# Substitutions in a minibinder against Ripening-related protein 2

The target is Ripening-related protein 2 from Mesangiospermae.

Target sequence: MSHKKMTMSCLVVLALLLATLRPGKGHSCEDCCEAGKAYPTYRCSPPVVAGATRAIMTLNDFDEGGDGGDPSACDAVFHRNSERVVALSTGWYAGGSRCGDRIRIRANGRSVLAKVVDECDREHAFQPPCRNNVVDASQAVWDALGITGEEVGEYGITWSDA

Starting binder: EVKYLSDNLFEIEIDDDLDGIDVFVRPTVLFFDNDDDDKVDVSITITIVYNEDGEEIQIFYEFDMTVPNTEDYKDEVKVIAIDKVKEILSSQ

A model of the two together, with the target as the first chain:
Amino acid sequence: MSHKKMTMSCLVVLALLLATLRPGKGHSCEDCCEAGKAYPTYRCSPPVVAGATRAIMTLNDFDEGGDGGDPSACDAVFHRNSERVVALSTGWYAGGSRCGDRIRIRANGRSVLAKVVDECDREHAFQPPCRNNVVDASQAVWDALGITGEEVGEYGITWSDA
Amino acid sequence: EVKYLSDNLFEIEIDDDLDGIDVFVRPTVLFFDNDDDDKVDVSITITIVYNEDGEEIQIFYEFDMTVPNTEDYKDEVKVIAIDKVKEILSSQ
């Protein structure tokens, strides 16, 4: 997308072109945070940007008995850490509307599909994994992105609806 | 004053005491490749969290920019991020 300011006519034409090119899953940004506005914590997430929503990826243990706690919110079961699964910040979880859907994560020069199975909410306290811009991912996602060693834990990514 | 969490992510440590209110300010900086190898894309996010009447309240800011890909770009962005935090806190 161009960084230049566009005229009203150019914006209308671009919108029409996008509408004809991409019939896909879209999630409402009804719970997206407006900058500078006060919200209950972790209730909303930054706006989703088509193609590349910027986020912090964290590591979660989805398995029974792991530090993630309860069964996954989407399906009420635990998932294996060998599955490519993620929990999303509350605003991106979007009330379960992304449950079972896949997102594409891009980092470290790689791209990985992962299934949304859970919500990363405020009940993990104010720990970094539960900020409003978090994709909390299984070890399998980290492995597939080739991120190892000291870089595992918190890493900058982009994601998109797949 | 800066905590590097990974190669493309750091967090700025700042004082969390503001007059009369217990406030946590958590600025993070993300770095992404630009199509132009001489540039780096940057996202500065600033989250302010405080308690009010037993409820945790969040205010969120995000500043996106592109900077030259110099050897010191991370230090340059750190200064910018600190200035953004100061501007936001002074406006409260």

All structures and outcomes here are computed predictions, not measurements.

## Round 1: p.Glu55Ser

The p.Glu55Ser variant is likely to bind about as well as the starting design. Binder Glu55 only grazes target Pro40, and serine makes no lasting contact, so there seems little to lose. Glu55 stays.

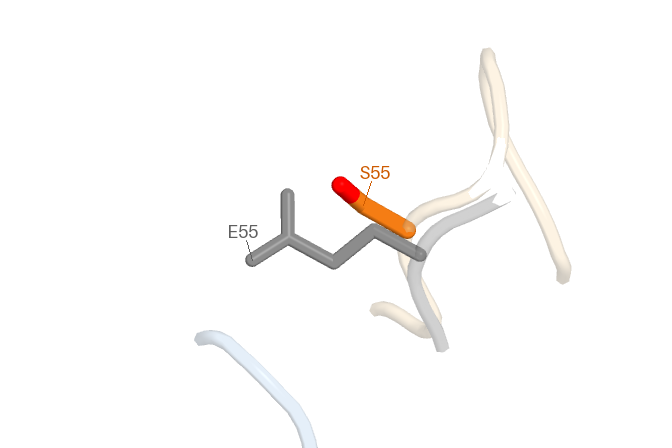
p.Glu55Ser, with the old side chain gray and the new one orange; target residues, blue in close-ups, are too distant to appear. Here and below, any dashes link polar atoms that lie close in one sampled model; only those that persist from model to model count as bonds in the text.

## Round 2: p.Ile57Phe

p.Ile57Phe hurts predicted binding. Binder Ile57 rests against target Ala38, whereas phenylalanine lies against Tyr39 and Pro40 and the binder shifts. The ring may be too bulky for the original fit, and Ile57 stays.

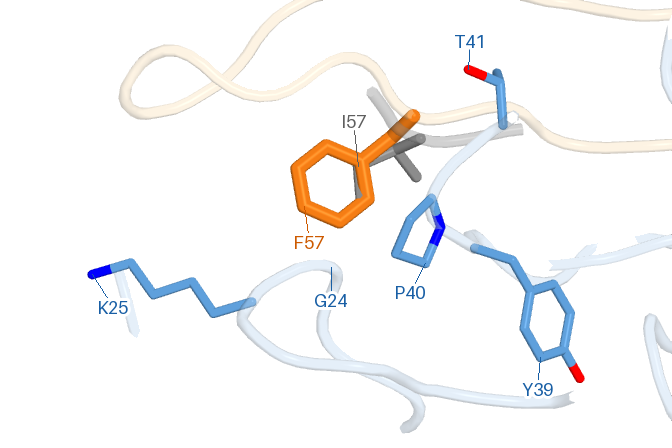
p.Ile57Phe with target Tyr39, Pro40 and Thr41.

## Round 3: p.Asn8Ser + p.Leu9Arg

Under p.Asn8Ser + p.Leu9Arg, predicted binding is far worse, with no reliable placement of the binder. Binder Asn8 normally hydrogen-bonds to the backbone of target Gly156, while binder Leu9 nestles against target Ile56, Glu154 and Tyr155. Serine may fall short of that bond, and arginine brings charge to a largely nonpolar contact. Either could be responsible, and neither is kept.

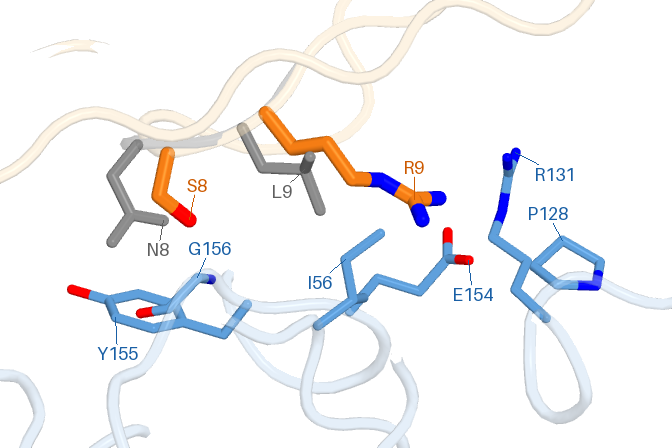
p.Asn8Ser + p.Leu9Arg on the earlier pose, with target Ile56, Glu154, Tyr155 and Gly156.

## Round 4: p.Ser6Ala + p.Asn8Gln

With p.Ser6Ala + p.Asn8Gln, expected binding drops sharply and no convincing complex emerges. Alanine lacks the hydroxyl through which binder Ser6 bonds to the backbone of target Glu154. Glutamine keeps the amide of binder Asn8 but may overshoot target Gly156. Both are dropped.

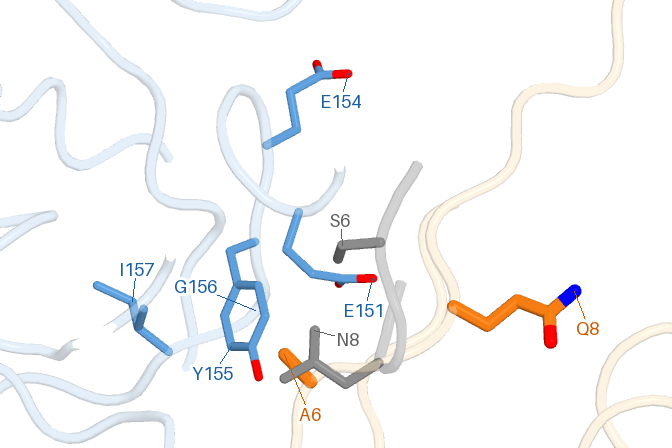
p.Ser6Ala + p.Asn8Gln on the earlier pose, with target Glu154, Tyr155 and Gly156.

## Round 5: p.Arg26Lys

Modeling suggests that p.Arg26Lys costs the binder much of its affinity, leaving its position uncertain. Binder Arg26 lies against target Arg131 despite their like charges. Flat guanidinium groups can stack, which lysine's compact amine cannot imitate, and that may be why this conservative change matters. Arg26 stays.

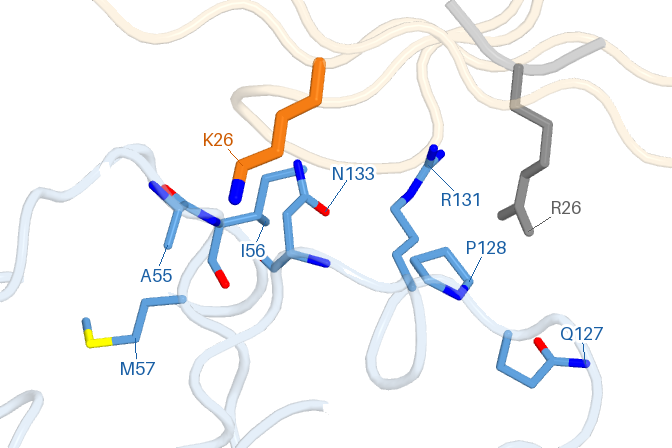
p.Arg26Lys on the earlier pose, with target Ile56, Pro128 and Arg131.

## Round 6: p.Leu5Val

The p.Leu5Val variant should bind about as well as the working design. Either side chain touches target Glu154. Elsewhere, binder Thr28 gains a hydrogen bond to target Arg131, while binder Glu11 nears the like charge of target Glu154, effects that may cancel. Leu5 stays.

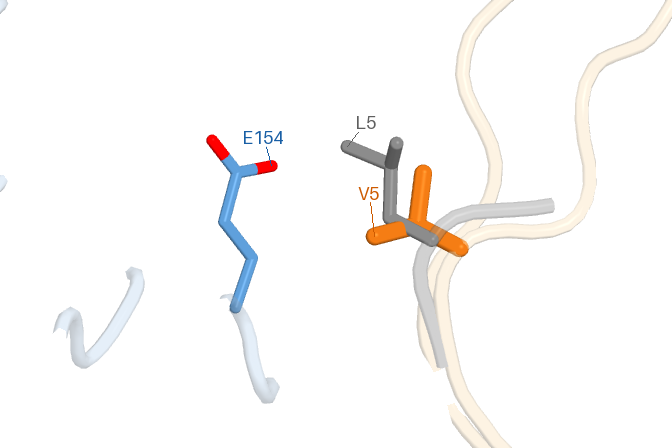
p.Leu5Val with target Glu154.

## Round 7: p.Ser43Gly + p.Asp64Glu

p.Ser43Gly + p.Asp64Glu helps predicted binding. Beforehand, binder Ser43 presses on target Arg54 and binder Asp64 forms a salt bridge with it; both replacements merely brush it. Binder Phe60, meanwhile, picks up target Glu34 and Ala35. Easing the fit around Arg54 may let the binder settle better, though neither substitution can be credited alone. Both enter the working design.

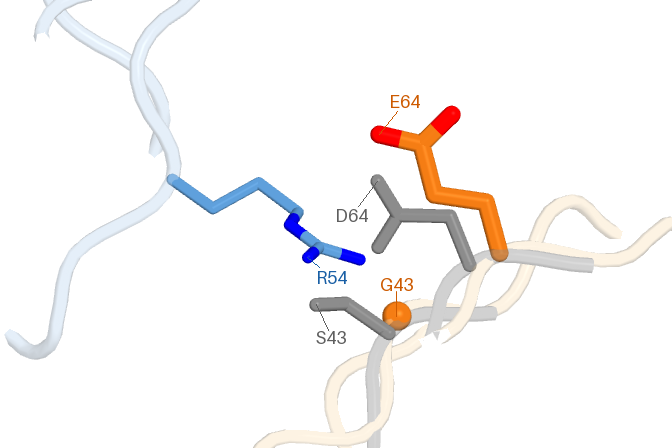
p.Ser43Gly + p.Asp64Glu with target Arg54.

## Round 8: p.Glu56Asp + p.Phe60Met

Under p.Glu56Asp + p.Phe60Met, computed binding is much worse, and the model finds no dependable pose. Binder Glu56 pairs backbones with target Thr41 and forms a salt bridge to target Arg122, which the shorter aspartate might miss. Binder Phe60 covers target Cys33, Glu34, Ala35 and Pro46, a surface that flexible methionine may fill poorly. Neither is kept.

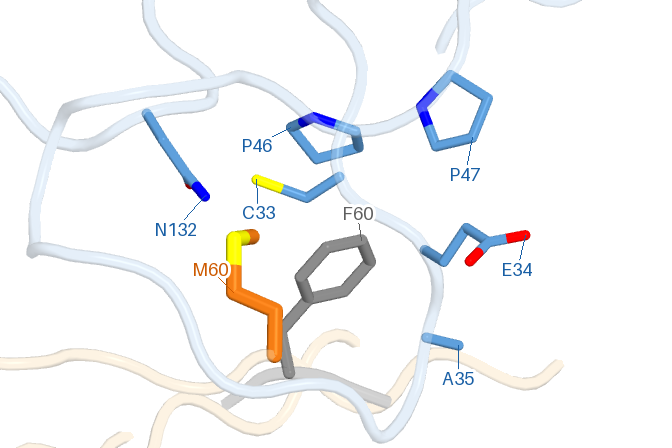
p.Phe60Met on the earlier pose, with target Cys33, Glu34, Ala35 and Pro46.

## Round 9: p.Glu64Tyr

With p.Glu64Tyr, predicted binding falls steeply. Tyrosine leans on target Arg54, which glutamate only skimmed, but binder Phe60 loses target Glu34 and Ala35. Added bulk, or the loss of negative charge beside the arginine, may unseat this binder strand. Glu64 stays.

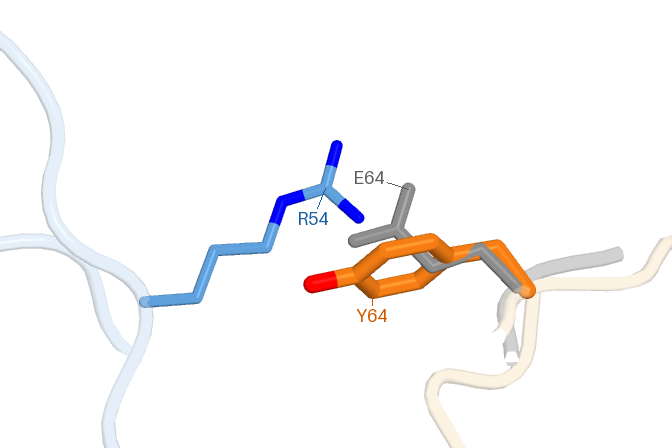
p.Glu64Tyr with target Arg54.

## Round 10: p.Glu11Leu

The model suggests a large loss of affinity upon p.Glu11Leu. Binder Glu11 forms a salt bridge with target Arg131, which leucine hardly reaches. The acid probably also offsets the repulsion between that arginine and binder Arg26. Glu11 stays.

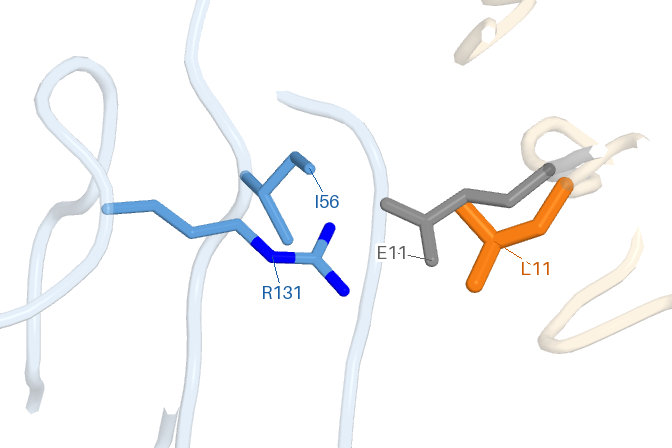
p.Glu11Leu with target Ile56 and Arg131.

## Round 11: p.Thr28Phe + p.Glu64Lys

The p.Thr28Phe + p.Glu64Lys variant is likely to bind far less avidly than the working design, and it cannot be placed with confidence. Binder Thr28 sits against target Ile56, where a ring may not fit, and lysine at binder position 64 would put positive charge near target Arg54. The effects cannot be separated, and both are dropped.

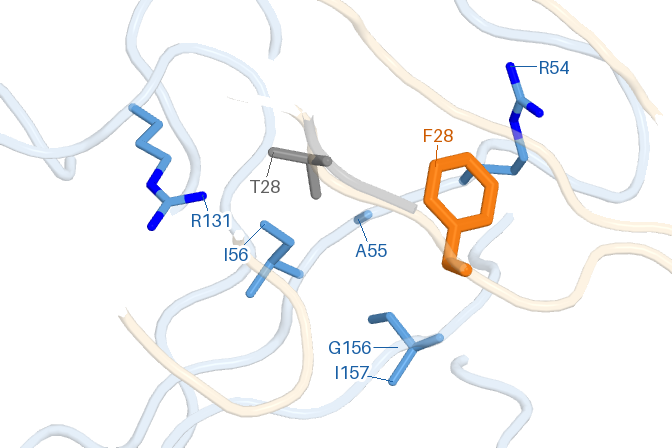
p.Thr28Phe on the earlier pose, with target Arg54, Ile56 and Arg131.

## Round 12: p.Gln58Glu

p.Gln58Glu improves predicted binding. Like glutamine, the binder's glutamate pairs backbones with target Tyr39 and touches Thr41, but it adds hydrogen bonds to target Asn132 and the Tyr42 backbone. Binder Phe60 also reaches target Pro47. A carboxylate is a strong hydrogen-bond acceptor, which plausibly suits this site. Glu58 joins the working design.

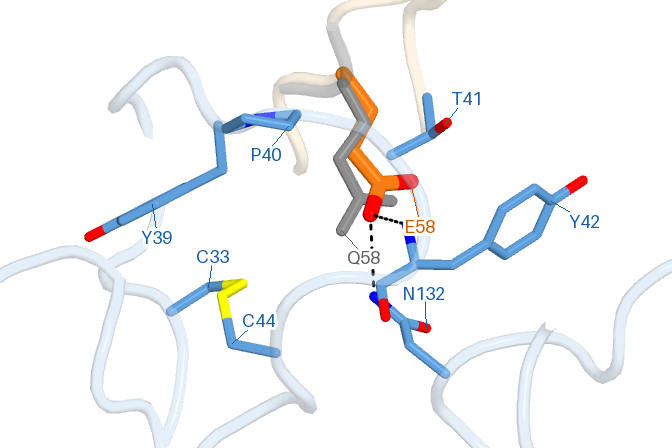
p.Gln58Glu with target Tyr39, Thr41, Tyr42 and Asn132.

## Round 13: p.Leu5Ile + p.Glu56Ala

Under p.Leu5Ile + p.Glu56Ala, expected binding is far worse, with no trustworthy pose. Binder Leu5 touches target Glu154, as isoleucine could too. Binder Glu56 now uses its side chain to hydrogen-bond to target Thr41, which alanine cannot do, making it the likelier cause. Neither is kept.

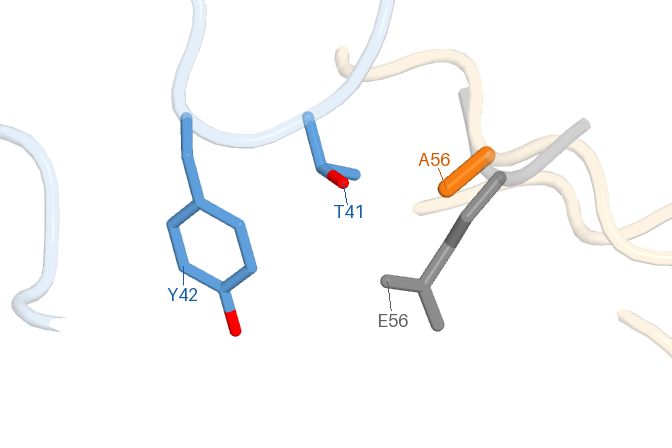
p.Glu56Ala on the earlier pose, with target Thr41 and Tyr42.

## Round 14: p.Leu5Ile

With p.Leu5Ile alone, predicted binding stays put. Isoleucine meets target Glu154 as leucine does, which points to p.Glu56Ala as the source of the previous loss. The working design retains Leu5.

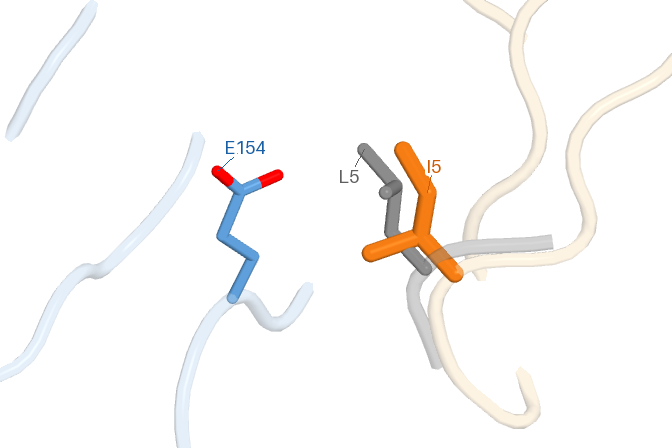
p.Leu5Ile with target Glu154.

## Round 15: p.Glu56Ala + p.Ile57Leu

Modeling suggests that the binder loses much of its affinity upon p.Glu56Ala + p.Ile57Leu. Binder Ala56 preserves the backbone pairing with target Thr41 but loses the side-chain bond and packing. Binder Leu57 keeps target Tyr39 but gives up Ala38, and binder Glu55 leaves target Pro40. Backbone pairing alone seems insufficient here, though the leucine may share the blame. Both are dropped.

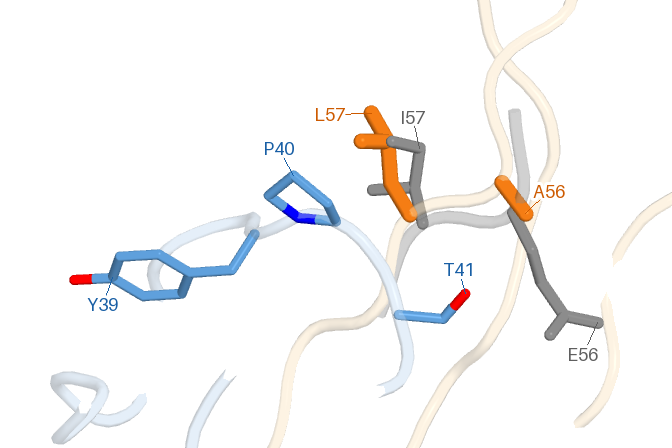
p.Glu56Ala + p.Ile57Leu with target Tyr39, Pro40 and Thr41.

## Round 16: p.Gly43Ser + p.Glu62Asn

The p.Gly43Ser + p.Glu62Asn variant is expected to bind much more weakly than the working design. Binder Ser43 again presses on target Arg54, while neutral Asn62 forfeits the salt bridge that binder Glu62 makes to it. Binder Phe60 also loses target Pro47. Crowding and lost charge could both contribute, and neither substitution is kept.

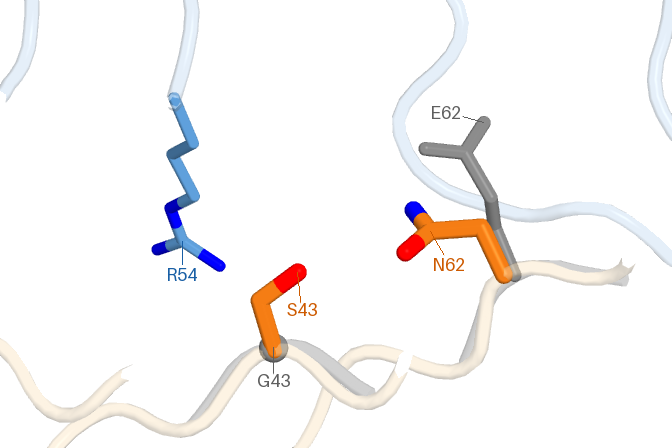
p.Gly43Ser + p.Glu62Asn with target Arg54.

## Round 17: p.Gly43Asn + p.Ile44Val

p.Gly43Asn + p.Ile44Val badly hurts predicted binding and leaves the pose in doubt. Binder Gly43 and Ile44 have only glancing contact with target Arg54, which explains little. Asparagine might crowd the arginine, or valine might loosen the binder's own packing. Both are dropped.

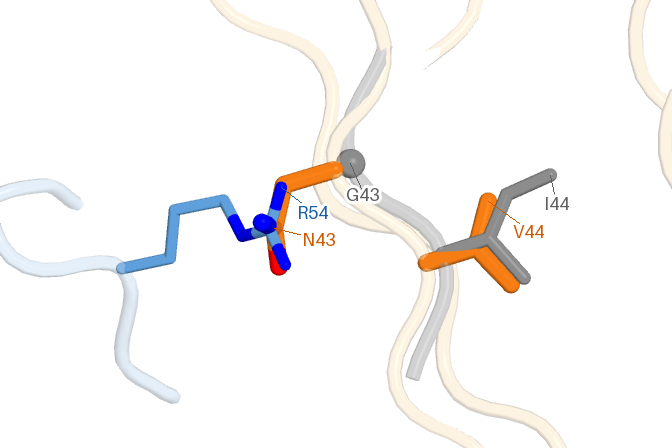
p.Gly43Asn + p.Ile44Val on the earlier pose, with target Arg54.

## Round 18: p.Asn8Ile + p.Phe32Met

Under p.Asn8Ile + p.Phe32Met, computed binding is far worse, and no credible complex forms. Isoleucine cannot reproduce the side-chain bond from binder Asn8 to target Gly156. Methionine lacks the flat face that binder Phe32 lays against target Arg54, Gly156, Ile157 and Thr158. Either loss could matter, and neither substitution is kept.

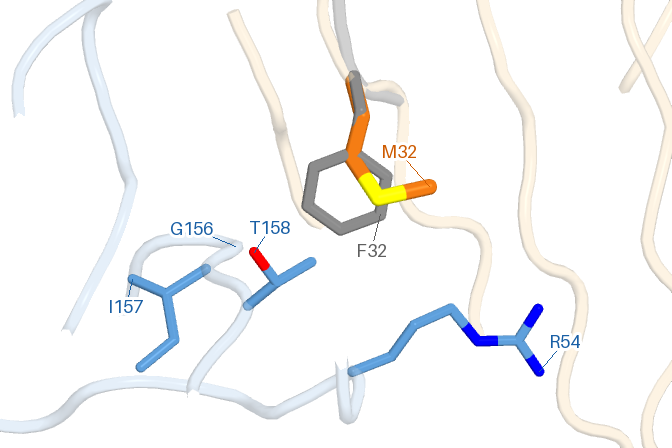
p.Phe32Met on the earlier pose, with target Arg54, Gly156, Ile157 and Thr158.

## The resulting design

The best design carries p.Ser43Gly + p.Gln58Glu + p.Asp64Glu. It is predicted to bind far better than the starting design, through a confidently modeled interface.

Final binder: EVKYLSDNLFEIEIDDDLDGIDVFVRPTVLFFDNDDDDKVDVGITITIVYNEDGEEIEIFYEFEMTVPNTEDYKDEVKVIAIDKVKEILSSQ

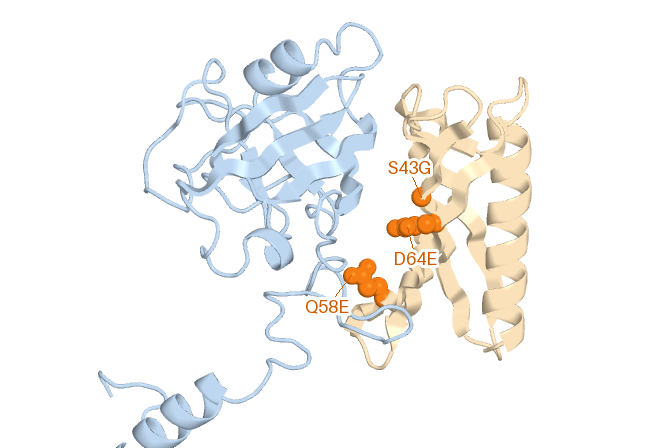
The final complex, with the target pale blue, the binder pale orange and the substituted side chains as orange spheres.

## What this target wants

The predictions favor a binder strand that pairs backbones with target Gly36, Tyr39 and Thr41 and reinforces that pairing with side chains. On the binder, that means glutamate at 56 and 58 for hydrogen bonds, isoleucine rather than a ring at 57, and probably phenylalanine at 60 to cover target Cys33 to Ala35, Pro46 and Pro47.

Target Arg54 appears to prefer room and negative charge: binder Gly43, Glu62 and Glu64, with both acids forming salt bridges to it in the final model. Target Arg131 favors binder Glu11 together with Arg26. Along target Glu154 to Thr158, the predictions support keeping binder Ser6 and Asn8 for bonds to the backbone and Leu9 and Phe32 for packing, although these are only changed in pairs.

Binder position 5 tolerates leucine, valine or isoleucine, and position 55 accepts serine. The predictions argue against removing interface acids, placing a ring at binder position 57 or 64, and assuming that lysine can stand in for arginine.